User: The target is the Inhibitor I9 domain of the Coccidioides posadasii subtilisin-like protease CPC735_047380: SYVVVMNDGLSGLDFESHVKSMAKVQKANALKRDFDNTADGVKFKYNINGWQAYSGKFDNKTIQSILDDPRVNYIEPQRTFR
The starting binder is a nanobody: QVQLQESGGGLVQPGGSLRLSCAASGFTVGNSIMSWVRQAPGEGREWVSAINGIRGKTYYADSVKGRFTIARDNVKNTLYLLMDSLKSDDTAVYYCARVSGYTGGEWTFNIWGQGTQVTVSS

Predicted structure:
Amino acid sequence: SYVVVMNDGLSGLDFESHVKSMAKVQKANALKRDFDNTADGVKFKYNINGWQAYSGKFDNKTIQSILDDPRVNYIEPQRTFR
Amino acid sequence: QVQLQESGGGLVQPGGSLRLSCAASGFTVGNSIMSWVRQAPGEGREWVSAINGIRGKTYYADSVKGRFTIARDNVKNTLYLLMDSLKSDDTAVYYCARVSGYTGGEWTFNIWGQGTQVTVSS
């Protein structure tokens, strides 16, 4: 899982547009691997005092697409406690 | 108050070099997408270059690629445009701006500076 953090100052419409686009990319990539896989990968979206981010499960091709979008500030692996 | 102030424009000969500066206040340059946009006399605004926040990825219009370099100094909260191999086509008012969006291949902006004039003429 990953957390995708957007650059500061983006409009809400641009944030939503990006998330929808990456969900479509992940869903398409998942279907290519497994005909019945319809997962879009997105789990949670965040807007905390203007800080915009989302989390999800994304394959390497989707991660590359996310990083190709200039609106993405950075990506971090989501930490899990045991 | 959010503010952008450009400087460093001037008259330069073809083939020459110039460095533009853009001082920002009221927000952090290093967490925003910052951009240079230019407007030639009698024309619309043309996007020139952008730099992504923490990743620092740079993006250039084809018309300036290989000649211009966008840079920043996060300590001084300042954006730069290093212009080399200048041509008469580069004559314009250059604005720095903070990006508010990038949808359908089009940049949108929500903070603008006042601009600095660059004139390339012999």
Where do they meet?

Advisor: The binder's CDR1 lies against target N7 and D8, and CDR2 mainly follows the target from L67 to Y74. CDR3 reaches target G9, S11, D14, P70 and R71. Numbering is sequential along each chain, with no antibody scheme. All structures and binding outcomes here are computational estimates, and none has been measured.

User: One mutant combines I33->L, Y102->F and T103->S. Binder I33 rests against target N7 and R71, and Y102 against P70 and R71. Both T103 and the Y102 backbone hydrogen-bond to target D14 and R71. What happens?

Advisor: It comes out ahead in the prediction and becomes the parent, the design that further edits build on. L33 adds target P70, and binder W107 gains target R71. F102 keeps only the backbone bond to D14, while S103 has no steady contact. Better packing may outweigh the lost bonds, but no single edit can take credit.

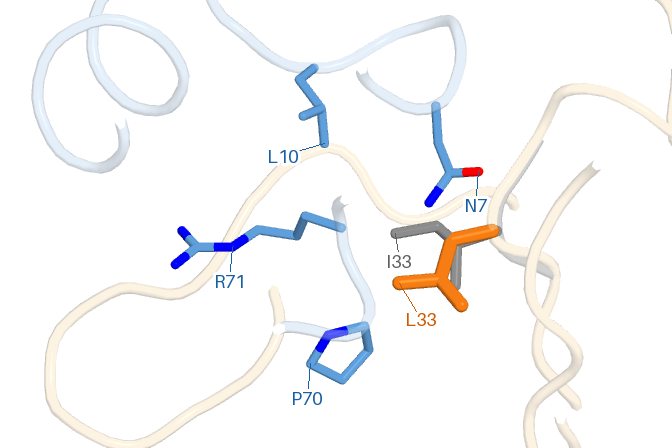
I33->L near target N7, L10, P70 and R71, with the old side chain gray, the new one orange and target residues blue. Each close-up shows one of several predicted models, with close polar atoms joined by dashes; the text counts only contacts that most of the models share.

User: Binder W107 now leans on target P70 and R71. What about W107->L?

Advisor: The prediction puts it far behind the parent, with no reliable placement on the target. Leucine probably cannot replace the broad face of the indole ring.

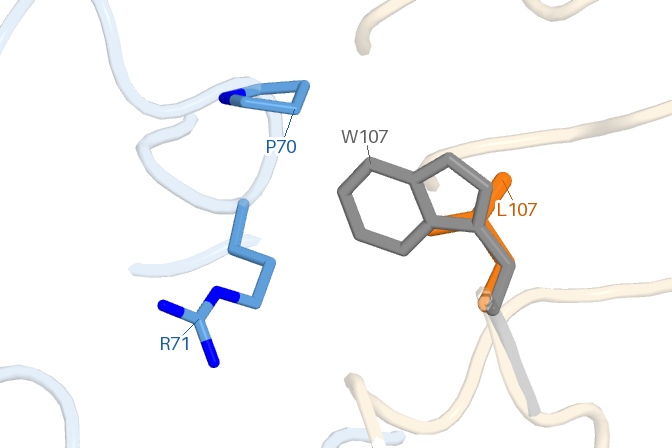
W107->L beside target P70 and R71.

User: Binder I54 touches target N73 and Y74, and its backbone bonds to N73. How does I54->S fare?

Advisor: It comes out about level, so the parent stays. Serine keeps the backbone bond and trades the packing for another hydrogen bond to N73, apparently an even exchange.

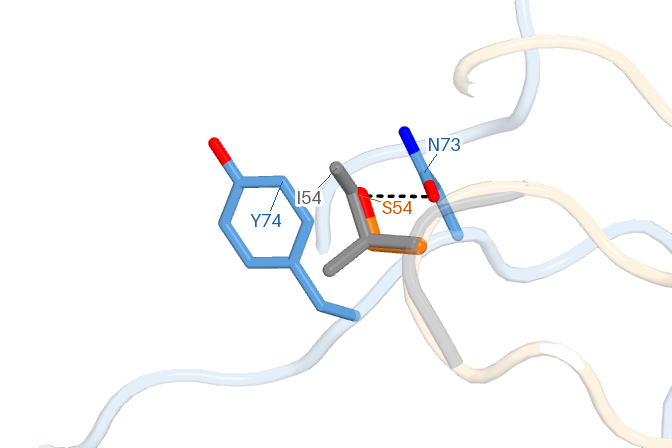
I54->S beside target N73 and Y74.

User: And I54->D, against those same neighbors?

Advisor: This mutant falls behind in the prediction. Aspartate retains the backbone bond and touches Y74, but no longer packs against N73. It may pay for partly burying a charge without gaining serine's extra bond.

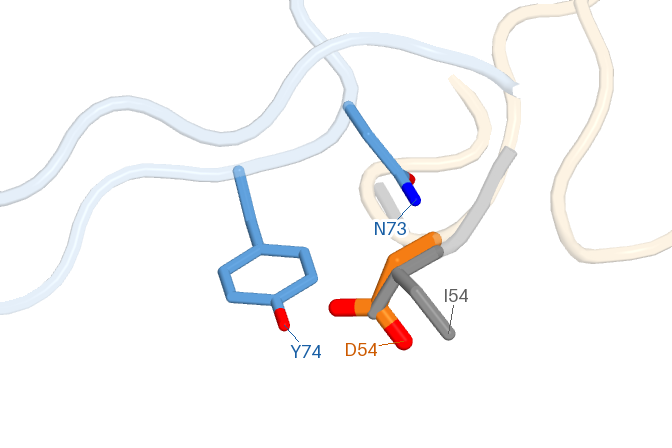
I54->D with target N73 and Y74.

User: Binder N110 hydrogen-bonds to the backbone of target G9. What does N110->D do?

Advisor: It comes out behind. D110 only grazes G9, although binder F102 gains contact with target R71. Asparagine's amide can donate a hydrogen bond to a backbone carbonyl and aspartate cannot, which likely explains the loss.

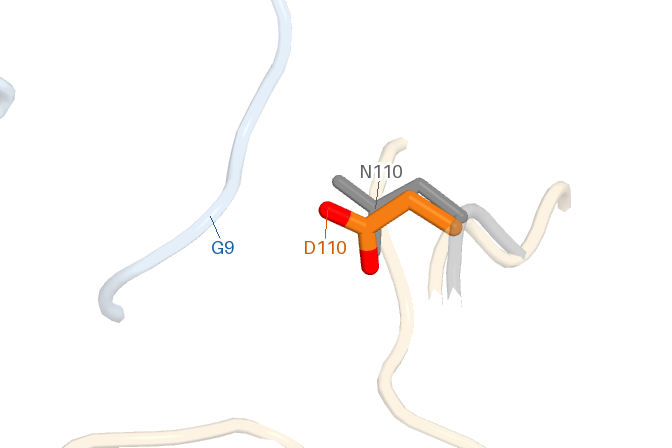
N110->D near target G9.

User: Binder L33 sits among target N7, P70 and R71. What about L33->E?

Advisor: It lands far behind in the prediction, and the complex has no dependable arrangement. Despite the positive charge of R71 nearby, this spot seems to suit a nonpolar side chain.

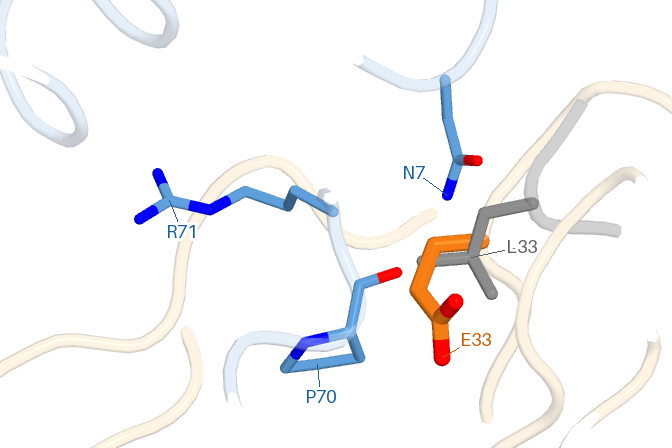
L33->E among target N7, P70 and R71.

User: Binder R55 bonds to the target backbone at L67, D69, V72 and N73, and lies against L67, N73 and Y74. How does R55->N do?

Advisor: The mutant comes out far behind, with its position on the target uncertain. Asparagine may be too short to reach across those backbone groups.

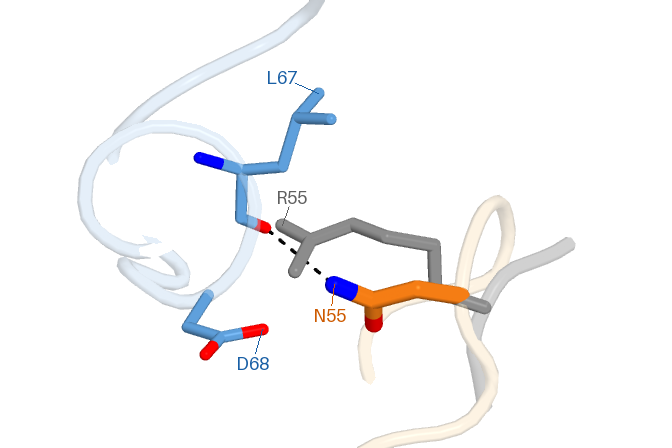
R55->N near target L67 and D68, with the old binder laid onto the new pose.

User: Binder Y59 rests on target P70. What follows from Y59->W?

Advisor: It comes out ahead in the prediction and is the new parent. W59 still covers P70, and binder K57 gains a salt bridge to target D68. Binder F102 regains P70 and its backbone bond to target R71. The larger ring may seat the neighboring residues better.

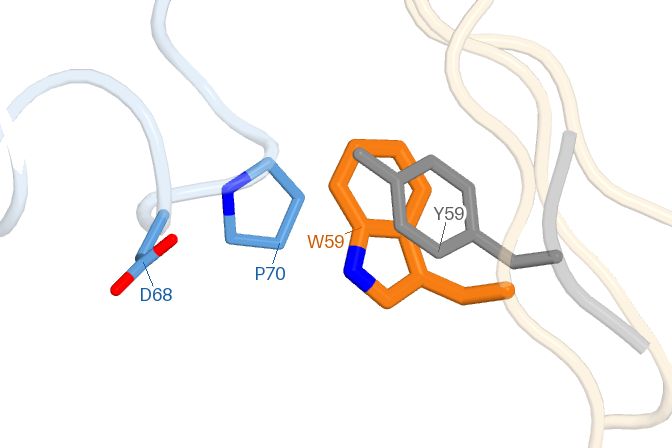
Y59->W beside target D68 and P70.

User: What about N52->S, I54->Q and G101->N together? Binder N52 bonds to the backbone of target V72, I54 contacts target N73 and Y74, and G101 brushes target L10 and D14.

Advisor: The combination trails far behind the parent, and no trustworthy pose emerges. Serine might fall short of V72, or CDR3 might need glycine's flexibility, but the three effects cannot be separated.

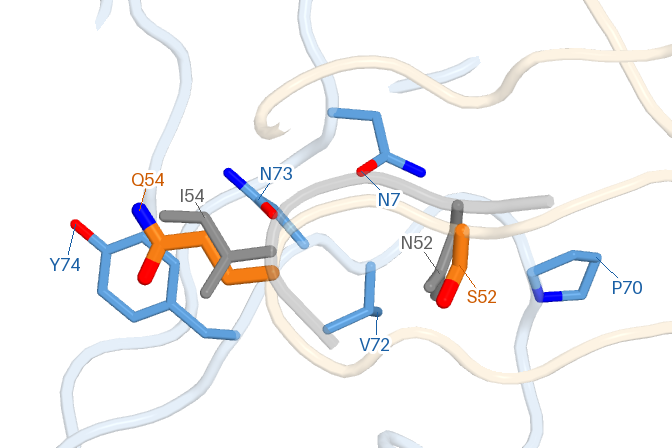
I54->Q and N52->S with target N7, P70, V72, N73 and Y74.

User: Binder K57 forms that salt bridge with target D68. How does K57->W fare?

Advisor: In the prediction it comes out far behind. Tryptophan touches target L67, but the bridge disappears and binder F102 loses target P70 and R71. The new nonpolar contact seems a poor substitute for the charge pair.

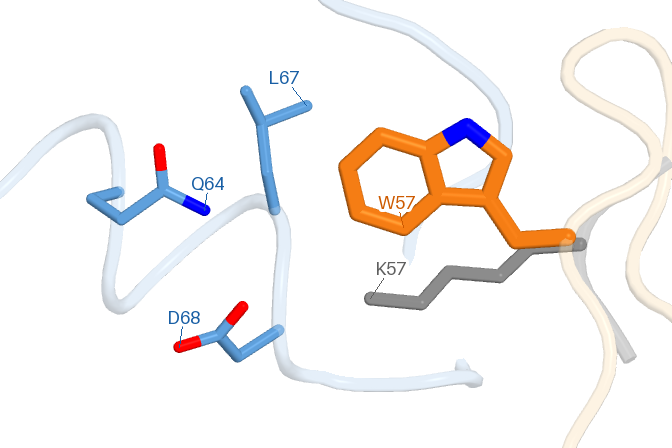
K57->W near target Q64, L67 and D68.

User: Binder S100 pairs backbone to backbone with target S11. What about S100->L?

Advisor: It ends up behind the parent. Leucine keeps that bond and packs against S11, but binder L33 loses target R71, and binder R55 loses its bonds to target V72 and N73. The added bulk may shift the whole binder.

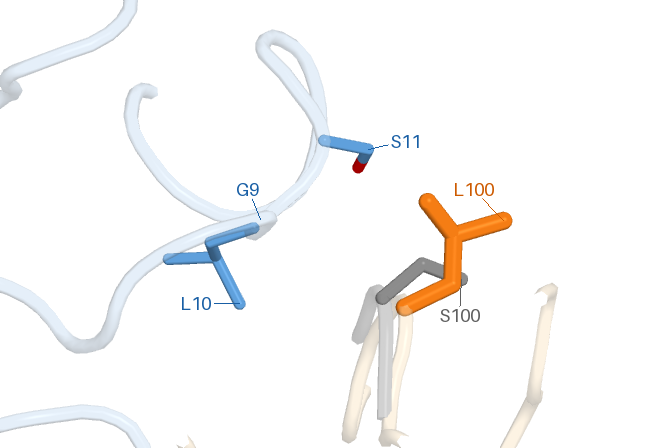
S100->L beside target G9, L10 and S11.

User: Another mutant has I54->R, V99->A and N110->D. Binder I54 contacts target N73 and Y74, V99 skims target D8, G9 and L10, and N110 bonds to G9. What is the result?

Advisor: It is roughly even with the parent, which is kept. R54 holds Y74 and the backbone bond to N73, while A99 and D110 make only glancing contacts. Binder L33 loses target R71, and binder R55 swaps its bonds to target V72 and N73 for a backbone pairing with N73. The contacts do not clearly explain why N110->D, unfavorable alone in the earlier parent, is tolerated here.

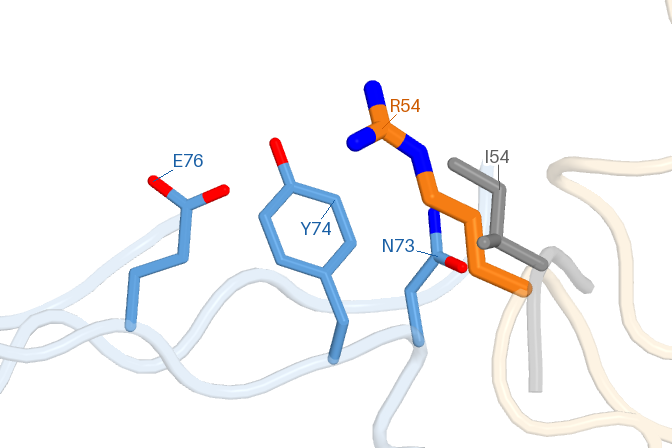
I54->R near target N73, Y74 and E76.

User: In this parent, binder W107 packs against only target P70. What does W107->L do here?

Advisor: Again it comes out far behind in the prediction, without a settled pose. That suggests the large ring matters even when it does not reach target R71.

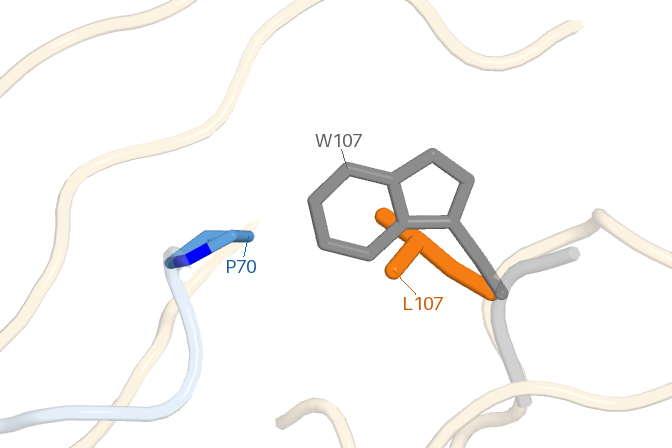
W107->L beside target P70.

User: How about N31->S, W59->Y and S100->I? Binder N31 and S100 pair with the backbones of target D8 and S11, respectively, and W59 covers target P70.

Advisor: This mutant drops far behind and cannot be placed with confidence. It undoes the favorable Y59->W and again adds bulk at position 100. Both may contribute, and the effect of N31->S is unknown.

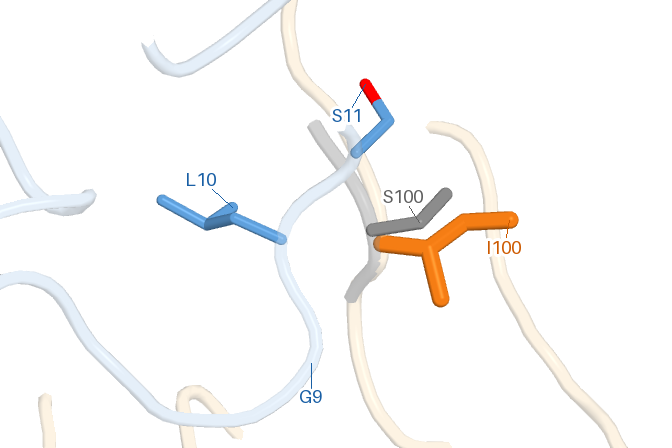
S100->I with target G9, L10 and S11.

User: Binder R55 now bonds to the backbone of target L67, V72 and N73, and touches L67, N73 and Y74. What about R55->Q?

Advisor: The prediction puts it ahead, making it the parent. Glutamine keeps the bonds to L67 and V72, packs against L67, and pairs its own backbone with that of N73. Binder K57 adds a bond to the L67 backbone. One methylene longer than asparagine, glutamine plausibly has enough reach without arginine's bulk.

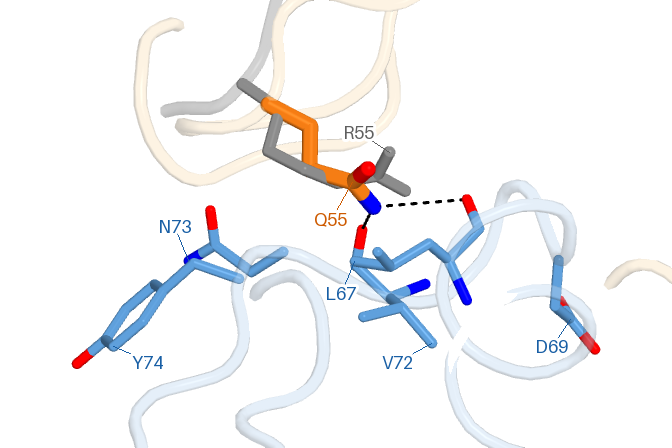
R55->Q among target L67, D69, V72, N73 and Y74.

User: Binder S32 has only faint contact with target N7 and D8. How does S32->N do?

Advisor: It comes out far behind in the prediction. N32 packs against D8, but binder N31 loses a hydrogen bond to target N73. Binder Q55 trades its backbone pairing with N73 for side-chain contacts there. The larger residue may nudge CDR1 out of place, though these changes hardly explain so large a drop.

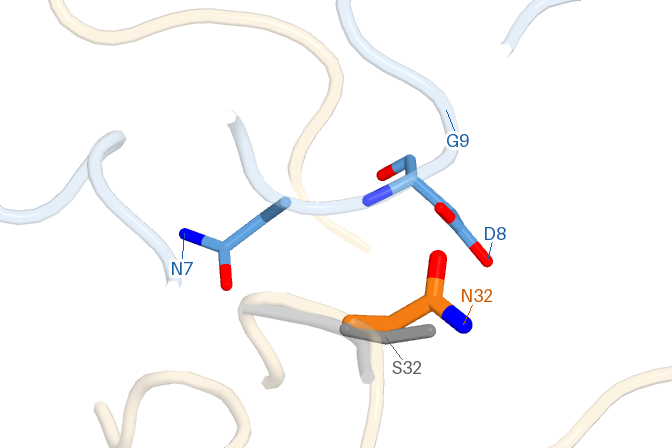
S32->N near target N7, D8 and G9.

User: Which design is best overall?

Advisor: It is the one carrying I33->L, R55->Q, Y59->W, Y102->F and T103->S: QVQLQESGGGLVQPGGSLRLSCAASGFTVGNSLMSWVRQAPGEGREWVSAINGIQGKTWYADSVKGRFTIARDNVKNTLYLLMDSLKSDDTAVYYCARVSGFSGGEWTFNIWGQGTQVTVSS
It comes out far ahead of the start in the prediction, and its modelled interface is moderately confident.

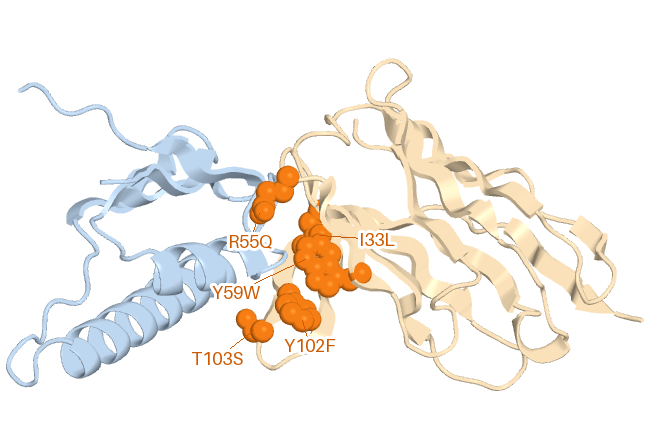
The final complex, with the target pale blue, the binder pale orange and side chains that differ from the start as orange spheres.

User: What does this target want from a binder?

Advisor: The predictions favor nonpolar cover for target P70 and R71, supplied by binder L33 and the aromatic W59, F102 and W107. They also favor hydrogen-bond donors that reach the target's backbone: binder Q55 to L67 and V72, N52 to V72, and N110 to G9. Binder K57 provides a positive partner for target D68. The backbones of binder N31, G53, I54 and S100 add further bonds, and position 54 accepts serine as well as isoleucine.

They disfavor enlarging binder S32 or S100, shrinking W107 to leucine, shortening position 55 to asparagine, and replacing K57 with tryptophan. Acidic residues at binder positions 33, 54 and 110 also fall behind as single edits.